The target was a copper chaperone from Desulfurella, a member of a class of small proteins that ferry copper within cells. Its site comprised a cysteine-bearing loop, the helix that follows, and neighboring loops and strands.

Target sequence: MRVYVSGMSCQHCKIAVEKAFLAIEGVESVNVNLEDAYADVILKSKVEDKKFSDALVDTAYEVVKIEK

The starting binder, an antibody Fv: VH: QVQLVQSGAEVKKPGASVKVSCKASGYTSTESSGNWMRQAPGQGLEWMGWIFPSDGETKYADKFQGRVTFTLDTSISTAYMELSRLRSDDTAVYYCARFDLDYEVIGYWGQGTLVTVSS VL: DVVMTQSPLSLPVTLGQPASISCRSSQSLVGRNGDILLHWYLQKPGQSPQLLIYKASNRASGVPDRFSGSGSGTDFTLKISRVEAEDVGVYYCMQDGTTRPTFGQGTKLEIK

Residues are numbered sequentially along each chain, without an antibody numbering scheme. The site took in target Q11 through I15 in the helix; S6, N31 through N33 and E62 in strands; and G7, S9, C10, L34, E35, A60 and Y61 in loops. All structures and outcomes here came from computed predictions, and no affinity was measured. Each variant was made from the best design so far and compared with it.

The first variant changed G to F at light-chain position 97, in CDR-L3, where glycine only grazed target S9 and C10. The mutation was computed to be neutral, and the starting design stayed in place. F97 made a backbone hydrogen bond to target S9, while heavy-chain K59 stopped packing against target E35, so a gain and a loss may have canceled.

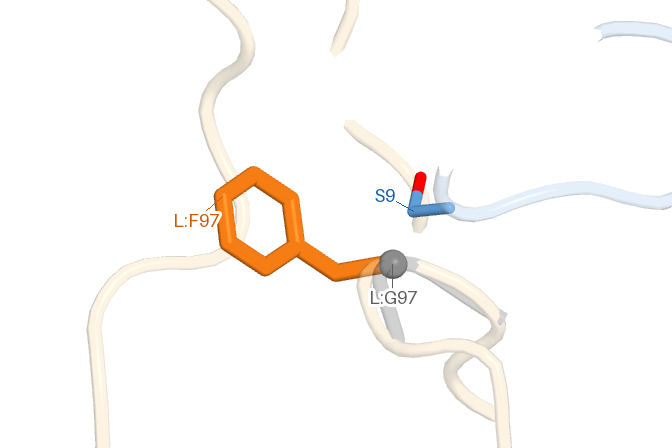
G (gray) to F (orange) at light-chain position 97 beside target S9 (blue), with the old binder laid onto the new pose. In every panel, a dashed line is a polar contact in that particular model; the text follows the consensus of the predictions, so the two can differ.

In CDR-L1, G to H at light-chain position 31 replaced a residue with no consistent target contact. This was computed to be favorable and was carried forward. The histidine rested against target C13 and Y61. Glycine has no side chain to offer, so the ring probably helped by covering target surface that had been out of reach.

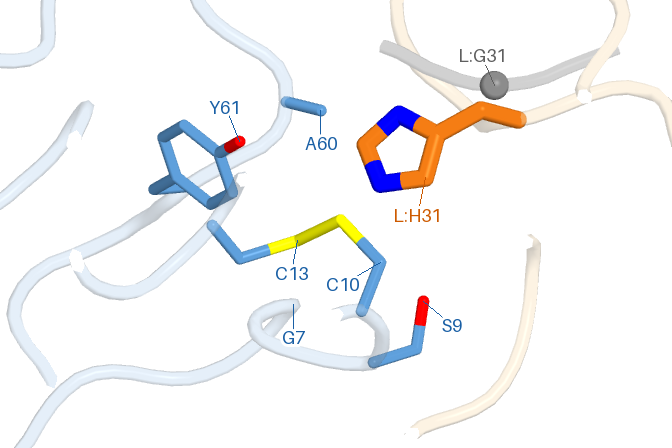
G to H at light-chain position 31, with target residues including C13, A60 and Y61.

Next came W to Y at heavy-chain position 50, in CDR-H2, where tryptophan lay against target Q11 and L34. Computed to be favorable, this variant became the best design so far. Tyrosine kept only the Q11 contact, but light-chain T99 gained a backbone hydrogen bond to that same glutamine. The smaller aromatic ring may have let Q11 settle better between the two antibody chains.

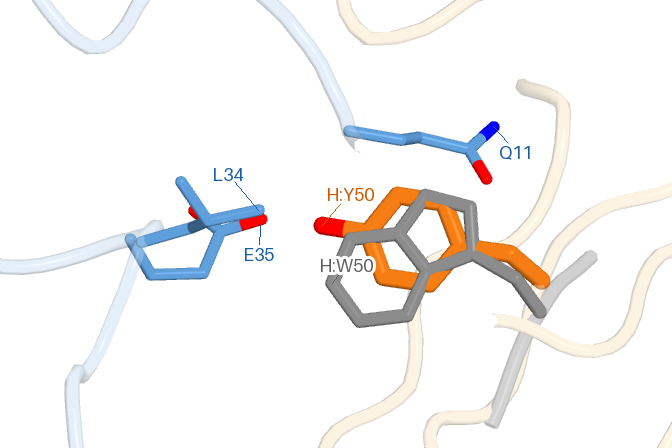
W to Y at heavy-chain position 50, near target Q11, L34 and E35.

Y to L at heavy-chain position 50 then replaced the ring touching target Q11 with a branched aliphatic group. The change was computed to be strongly unfavorable, so tyrosine stayed. Leucine still reached Q11, but heavy-chain D55 lost its hydrogen bond to target N31, and heavy-chain E57 lost its packing with target L34 and its bond to the backbone of target E35. A flat ring here may have helped seat the rest of CDR-H2.

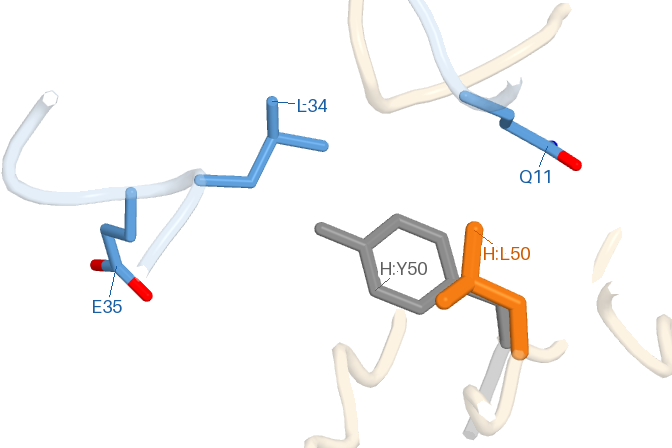
Y to L at heavy-chain position 50, near target Q11, L34 and E35.

In CDR-H3, E to Q at heavy-chain position 104 removed the charge from a residue that hydrogen-bonded to target H12 and lay against it. The result was computed to be neutral, and glutamate was retained. Glutamine made both contacts too, suggesting that a hydrogen-bonding group of this length served with or without a charge.

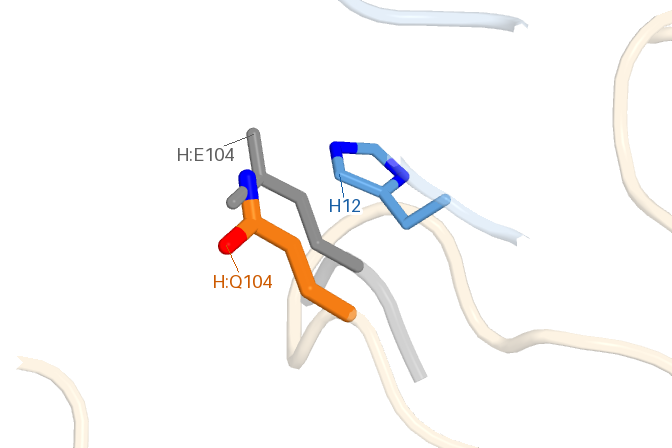
E to Q at heavy-chain position 104, beside target H12.

The mutation E to F at heavy-chain position 31, in CDR-H1, altered a residue that only brushed target I15. It was computed to be unfavorable and was set aside. Phenylalanine made hydrophobic contacts with target I15 and L22, but heavy-chain D55 lost its hydrogen bond to target N31. Reaching extra surface may have disturbed the fit nearby.

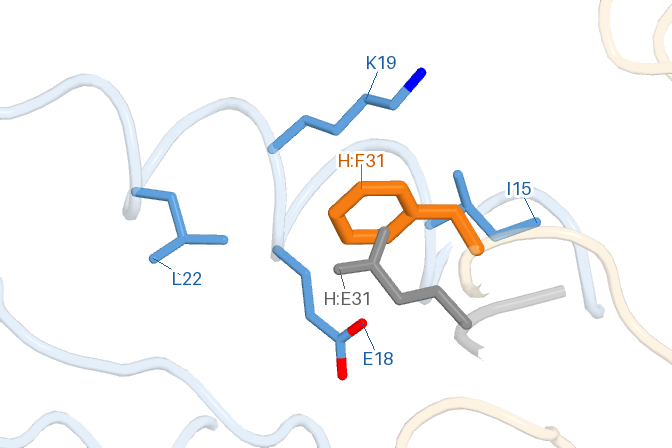
E to F at heavy-chain position 31, with target I15, E18, K19 and L22.

S to Q at heavy-chain position 33 lengthened a CDR-H1 side chain that hydrogen-bonded to target Q11. This variant was computed to be neutral, leaving serine in place. Glutamine preserved the bond and added packing against Q11, a gain perhaps offset by the cost of holding a more flexible side chain still.

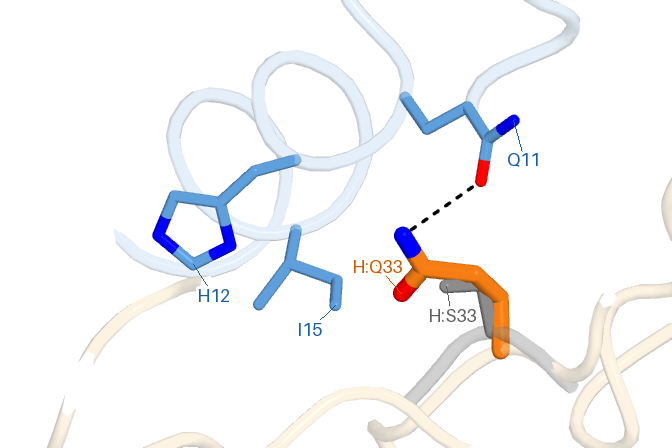
S to Q at heavy-chain position 33, with target Q11, H12 and I15.

One residue along, G to V at heavy-chain position 34 changed a glycine that had no lasting contact with the target. The mutation was computed to be favorable and was kept. Valine made no lasting contact either, although heavy-chain F99 now leaned on target Q11. The effect was presumably indirect: valine restricts the backbone and may have steadied its neighbors, heavy-chain S33 and N35, both partners of Q11.

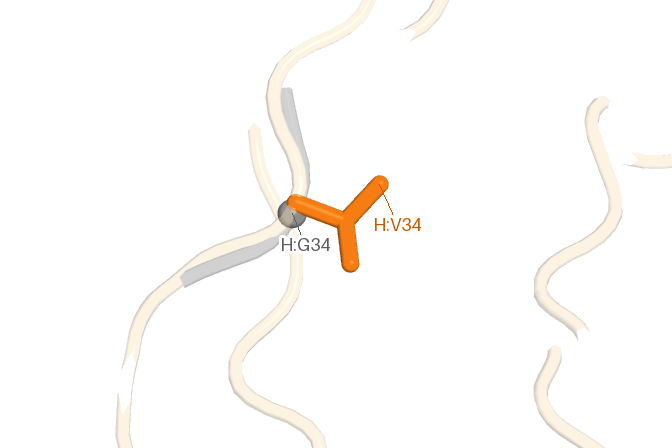
G to V at heavy-chain position 34, with no target residue close enough to be drawn.

F to M at heavy-chain position 99 exchanged that CDR-H3 ring, then resting on target Q11, for a flexible side chain. The exchange was computed to be neutral and was not adopted. Methionine lay against target H12 and I15 instead, apparently trading one patch of the helix for another of similar value.

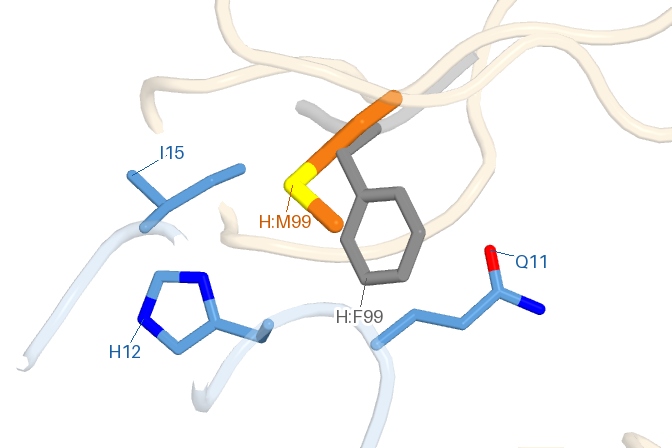
F to M at heavy-chain position 99, with target Q11, H12 and I15.

Back in CDR-H2, F to D at heavy-chain position 52 replaced a ring in contact with target Q11, K14 and L34. This was computed to be strongly unfavorable, and phenylalanine remained. The variant could not be placed reliably on the target, so its contacts could not be read. A short, charged side chain was probably a poor substitute against leucine and the hydrocarbon stretches of lysine and glutamine.

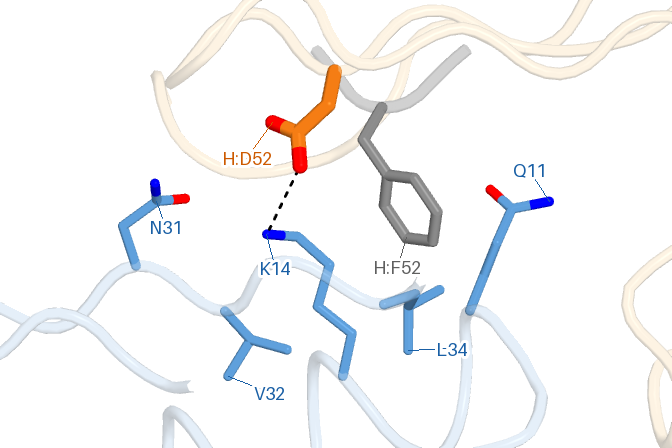
F to D at heavy-chain position 52, with target residues including Q11, K14 and L34.

N to D at light-chain position 33 put a charge on a CDR-L1 residue that skimmed target A60. It was computed to be strongly unfavorable and was dropped. Aspartate hydrogen-bonded to target H12, heavy-chain S54 bonded to target N31, and heavy-chain F99 reached target I15. However, light-chain T99 lost its bond to target Q11, heavy-chain D55 lost its packing with target N31, and heavy-chain E57 came close to the like charge of target E35. Such scattered changes suggested that the whole binder had shifted, at a cost the new contacts did not repay.

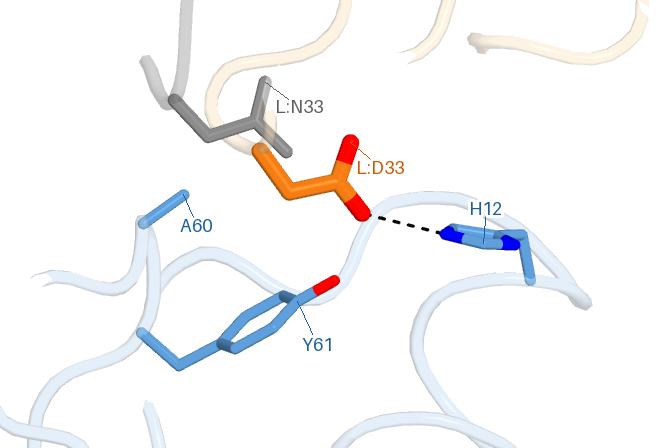
N to D at light-chain position 33, with target H12, A60 and Y61.

The next variant carried G to F at light-chain position 97, where glycine still made only glancing contact with target S9 and C10. In this background the mutation was computed to be favorable, and it joined the best design so far. F97 again formed a backbone hydrogen bond to target S9, but now no contact was lost, and light-chain N33 settled against target A60. The three mutations accepted since its first test may have let the ring fit more easily, a reminder that a mutation's value can depend on its surroundings.

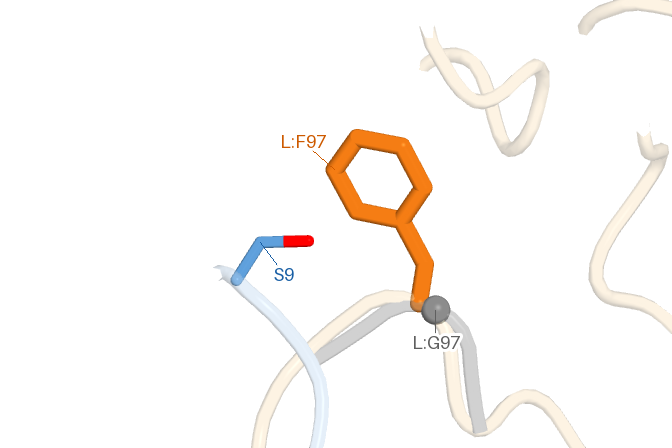
G to F at light-chain position 97, beside target S9.

H to S at light-chain position 31 shortened a side chain that by then lay against target A60 and Y61. The outcome was computed to be unfavorable, so histidine was kept. Serine scarcely reached A60, although light-chain N33 picked up a contact with target T59. With both glycine and serine behind histidine, the ring's reach toward target Y61 seemed the likely advantage.

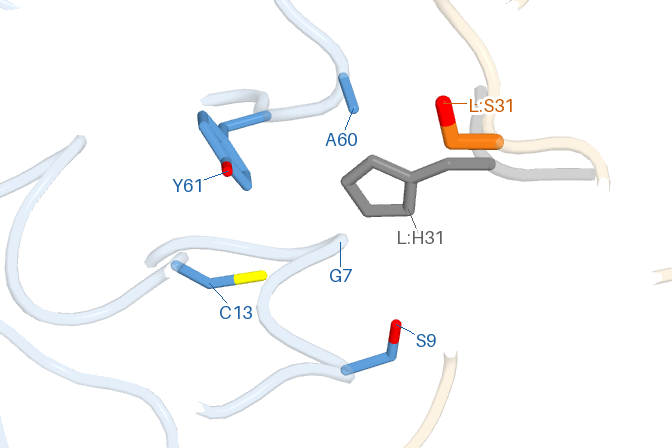
H to S at light-chain position 31, with target residues including C13, A60 and Y61.

In CDR-H1, S to Q at heavy-chain position 32 extended a residue in faint contact with target I15. Computed to be unfavorable, it went no further. Glutamine packed against I15, but packing was lost between heavy-chain F99 and target Q11, heavy-chain E104 and target H12, and light-chain N33 and target A60. The longer side chain may have nudged the helix away from CDR-H3.

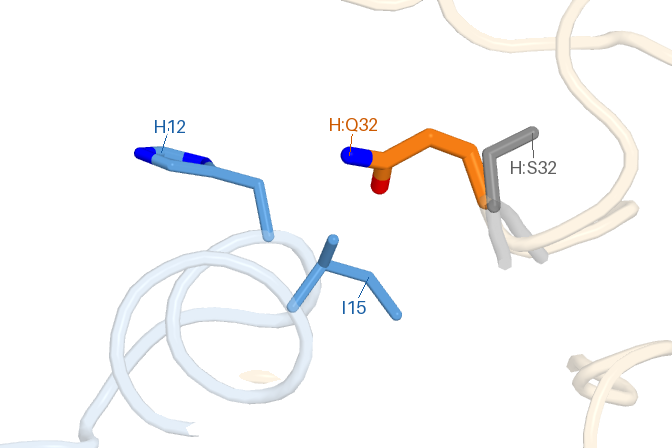
S to Q at heavy-chain position 32, near target H12 and I15.

N to M at heavy-chain position 35 replaced a CDR-H1 amide that hydrogen-bonded to target Q11. The mutation was computed to be strongly unfavorable, and asparagine stayed. Methionine touched Q11 without bonding to it, and heavy-chain F99 lost its own contact with that residue. The likely cost was enclosing the polar end of Q11 while taking away one of its partners.

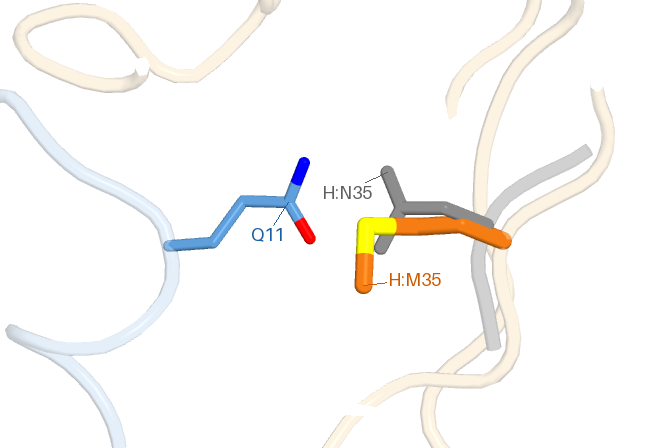
N to M at heavy-chain position 35, beside target Q11.

F to Y at heavy-chain position 99 added a hydroxyl to the CDR-H3 ring, which now sat against target Q11 and H12. This was computed to be neutral, and the best design so far was unchanged. Tyrosine held both contacts. Together with the methionine variant, this suggested a position tolerant of different large, uncharged side chains.

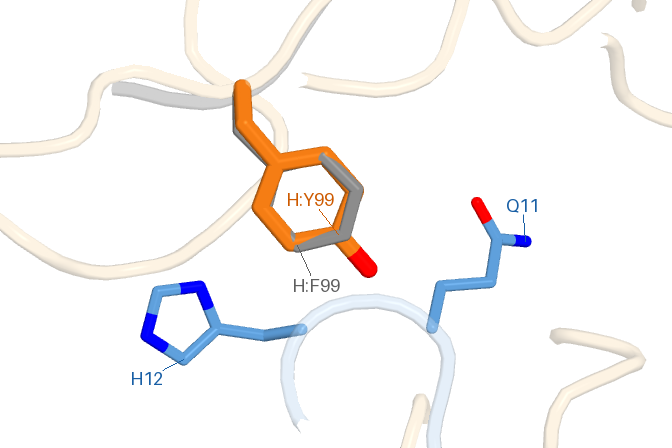
F to Y at heavy-chain position 99, near target Q11 and H12.

F to Y at heavy-chain position 52 made the same addition to the CDR-H2 ring lying against target Q11, K14 and L34. Here it was computed to be strongly unfavorable and was not kept. Tyrosine still touched K14 and L34, but hydrogen-bonded to the backbone of Q11 instead of packing against that residue, and light-chain N33 lost its packing with target A60. The hydroxyl may have crowded a snug site, though these modest contact changes did not fully explain so large a drop.

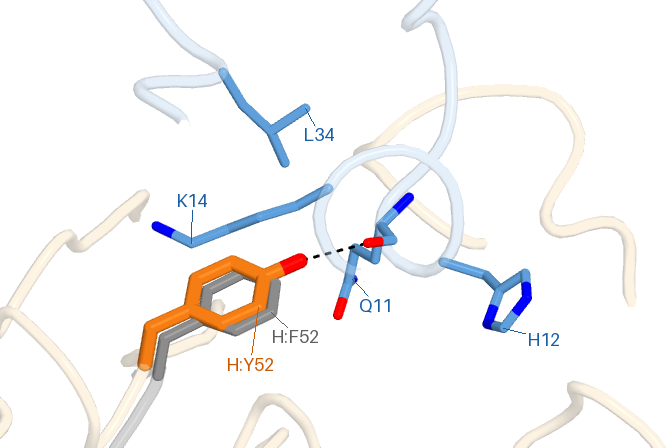
F to Y at heavy-chain position 52, with target Q11, H12, K14 and L34.

D to S at heavy-chain position 55 changed a CDR-H2 residue that formed a salt bridge with target K14 and both hydrogen-bonded to and packed against target N31. The variant was computed to be unfavorable, so aspartate remained. Serine only brushed those two residues, and heavy-chain E57 lost its own salt bridge to target K14 along with its packing against target N33 and L34. The two acidic side chains probably worked together to hold the loop against the lysine.

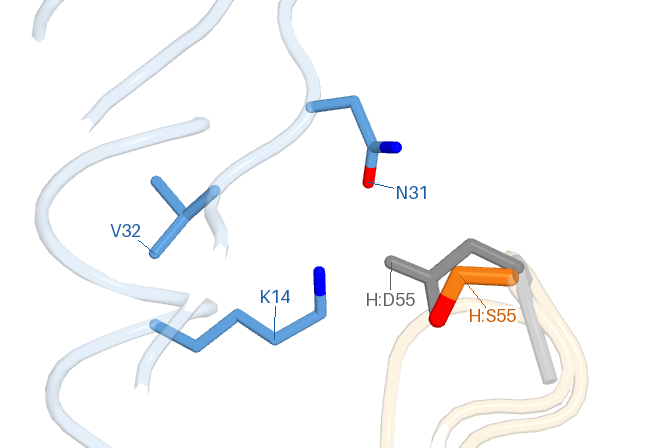
D to S at heavy-chain position 55, with target K14, N31 and V32.

The best design overall carried four mutations: W to Y at heavy-chain position 50, G to V at heavy-chain position 34, G to H at light-chain position 31 and G to F at light-chain position 97. Together they were computed to be strongly favorable relative to the start, and the interface was predicted with confidence.

Its sequence: VH: QVQLVQSGAEVKKPGASVKVSCKASGYTSTESSVNWMRQAPGQGLEWMGYIFPSDGETKYADKFQGRVTFTLDTSISTAYMELSRLRSDDTAVYYCARFDLDYEVIGYWGQGTLVTVSS VL: DVVMTQSPLSLPVTLGQPASISCRSSQSLVHRNGDILLHWYLQKPGQSPQLLIYKASNRASGVPDRFSGSGSGTDFTLKISRVEAEDVGVYYCMQDFTTRPTFGQGTKLEIK

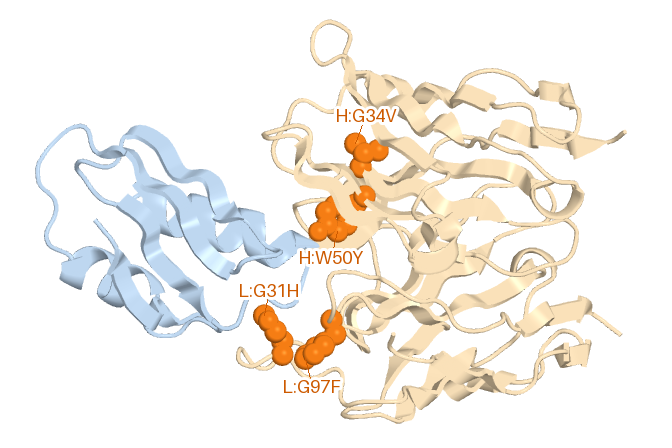
The whole final complex, with the target pale blue, the binder pale orange and the side chains that differ from the start as orange spheres.

Against this target, the predictions favored a binder that surrounded target Q11 with hydrogen-bond partners and rings. On the heavy chain, that meant asparagine at position 35, serine or glutamine at 33, tyrosine ahead of tryptophan or leucine at 50, and phenylalanine at 52, with valine at 34 as likely indirect support. They also favored complementary charges, with heavy-chain D55 and E57 facing target K14; heavy-chain K59 paired with target E35, though of these three only D55 was varied. Near target H12 there was more freedom, since heavy-chain position 99 accepted F, M or Y and position 104 accepted E or Q. On the light chain, the predictions favored histidine at 31 against target A60 and Y61 and, with the other mutations present, phenylalanine at 97, which joined light-chain T99 in backbone bonding to target S9.

The changes predicted to be most worth avoiding were a charge or hydroxyl at heavy-chain position 52, loss of the ring at heavy-chain 50, loss of the amide at heavy-chain 35, and a negative charge at light-chain 33. Larger side chains reaching for target I15 from heavy-chain positions 31 and 32 were also disfavored, each gaining contact locally while the design gave up contacts elsewhere.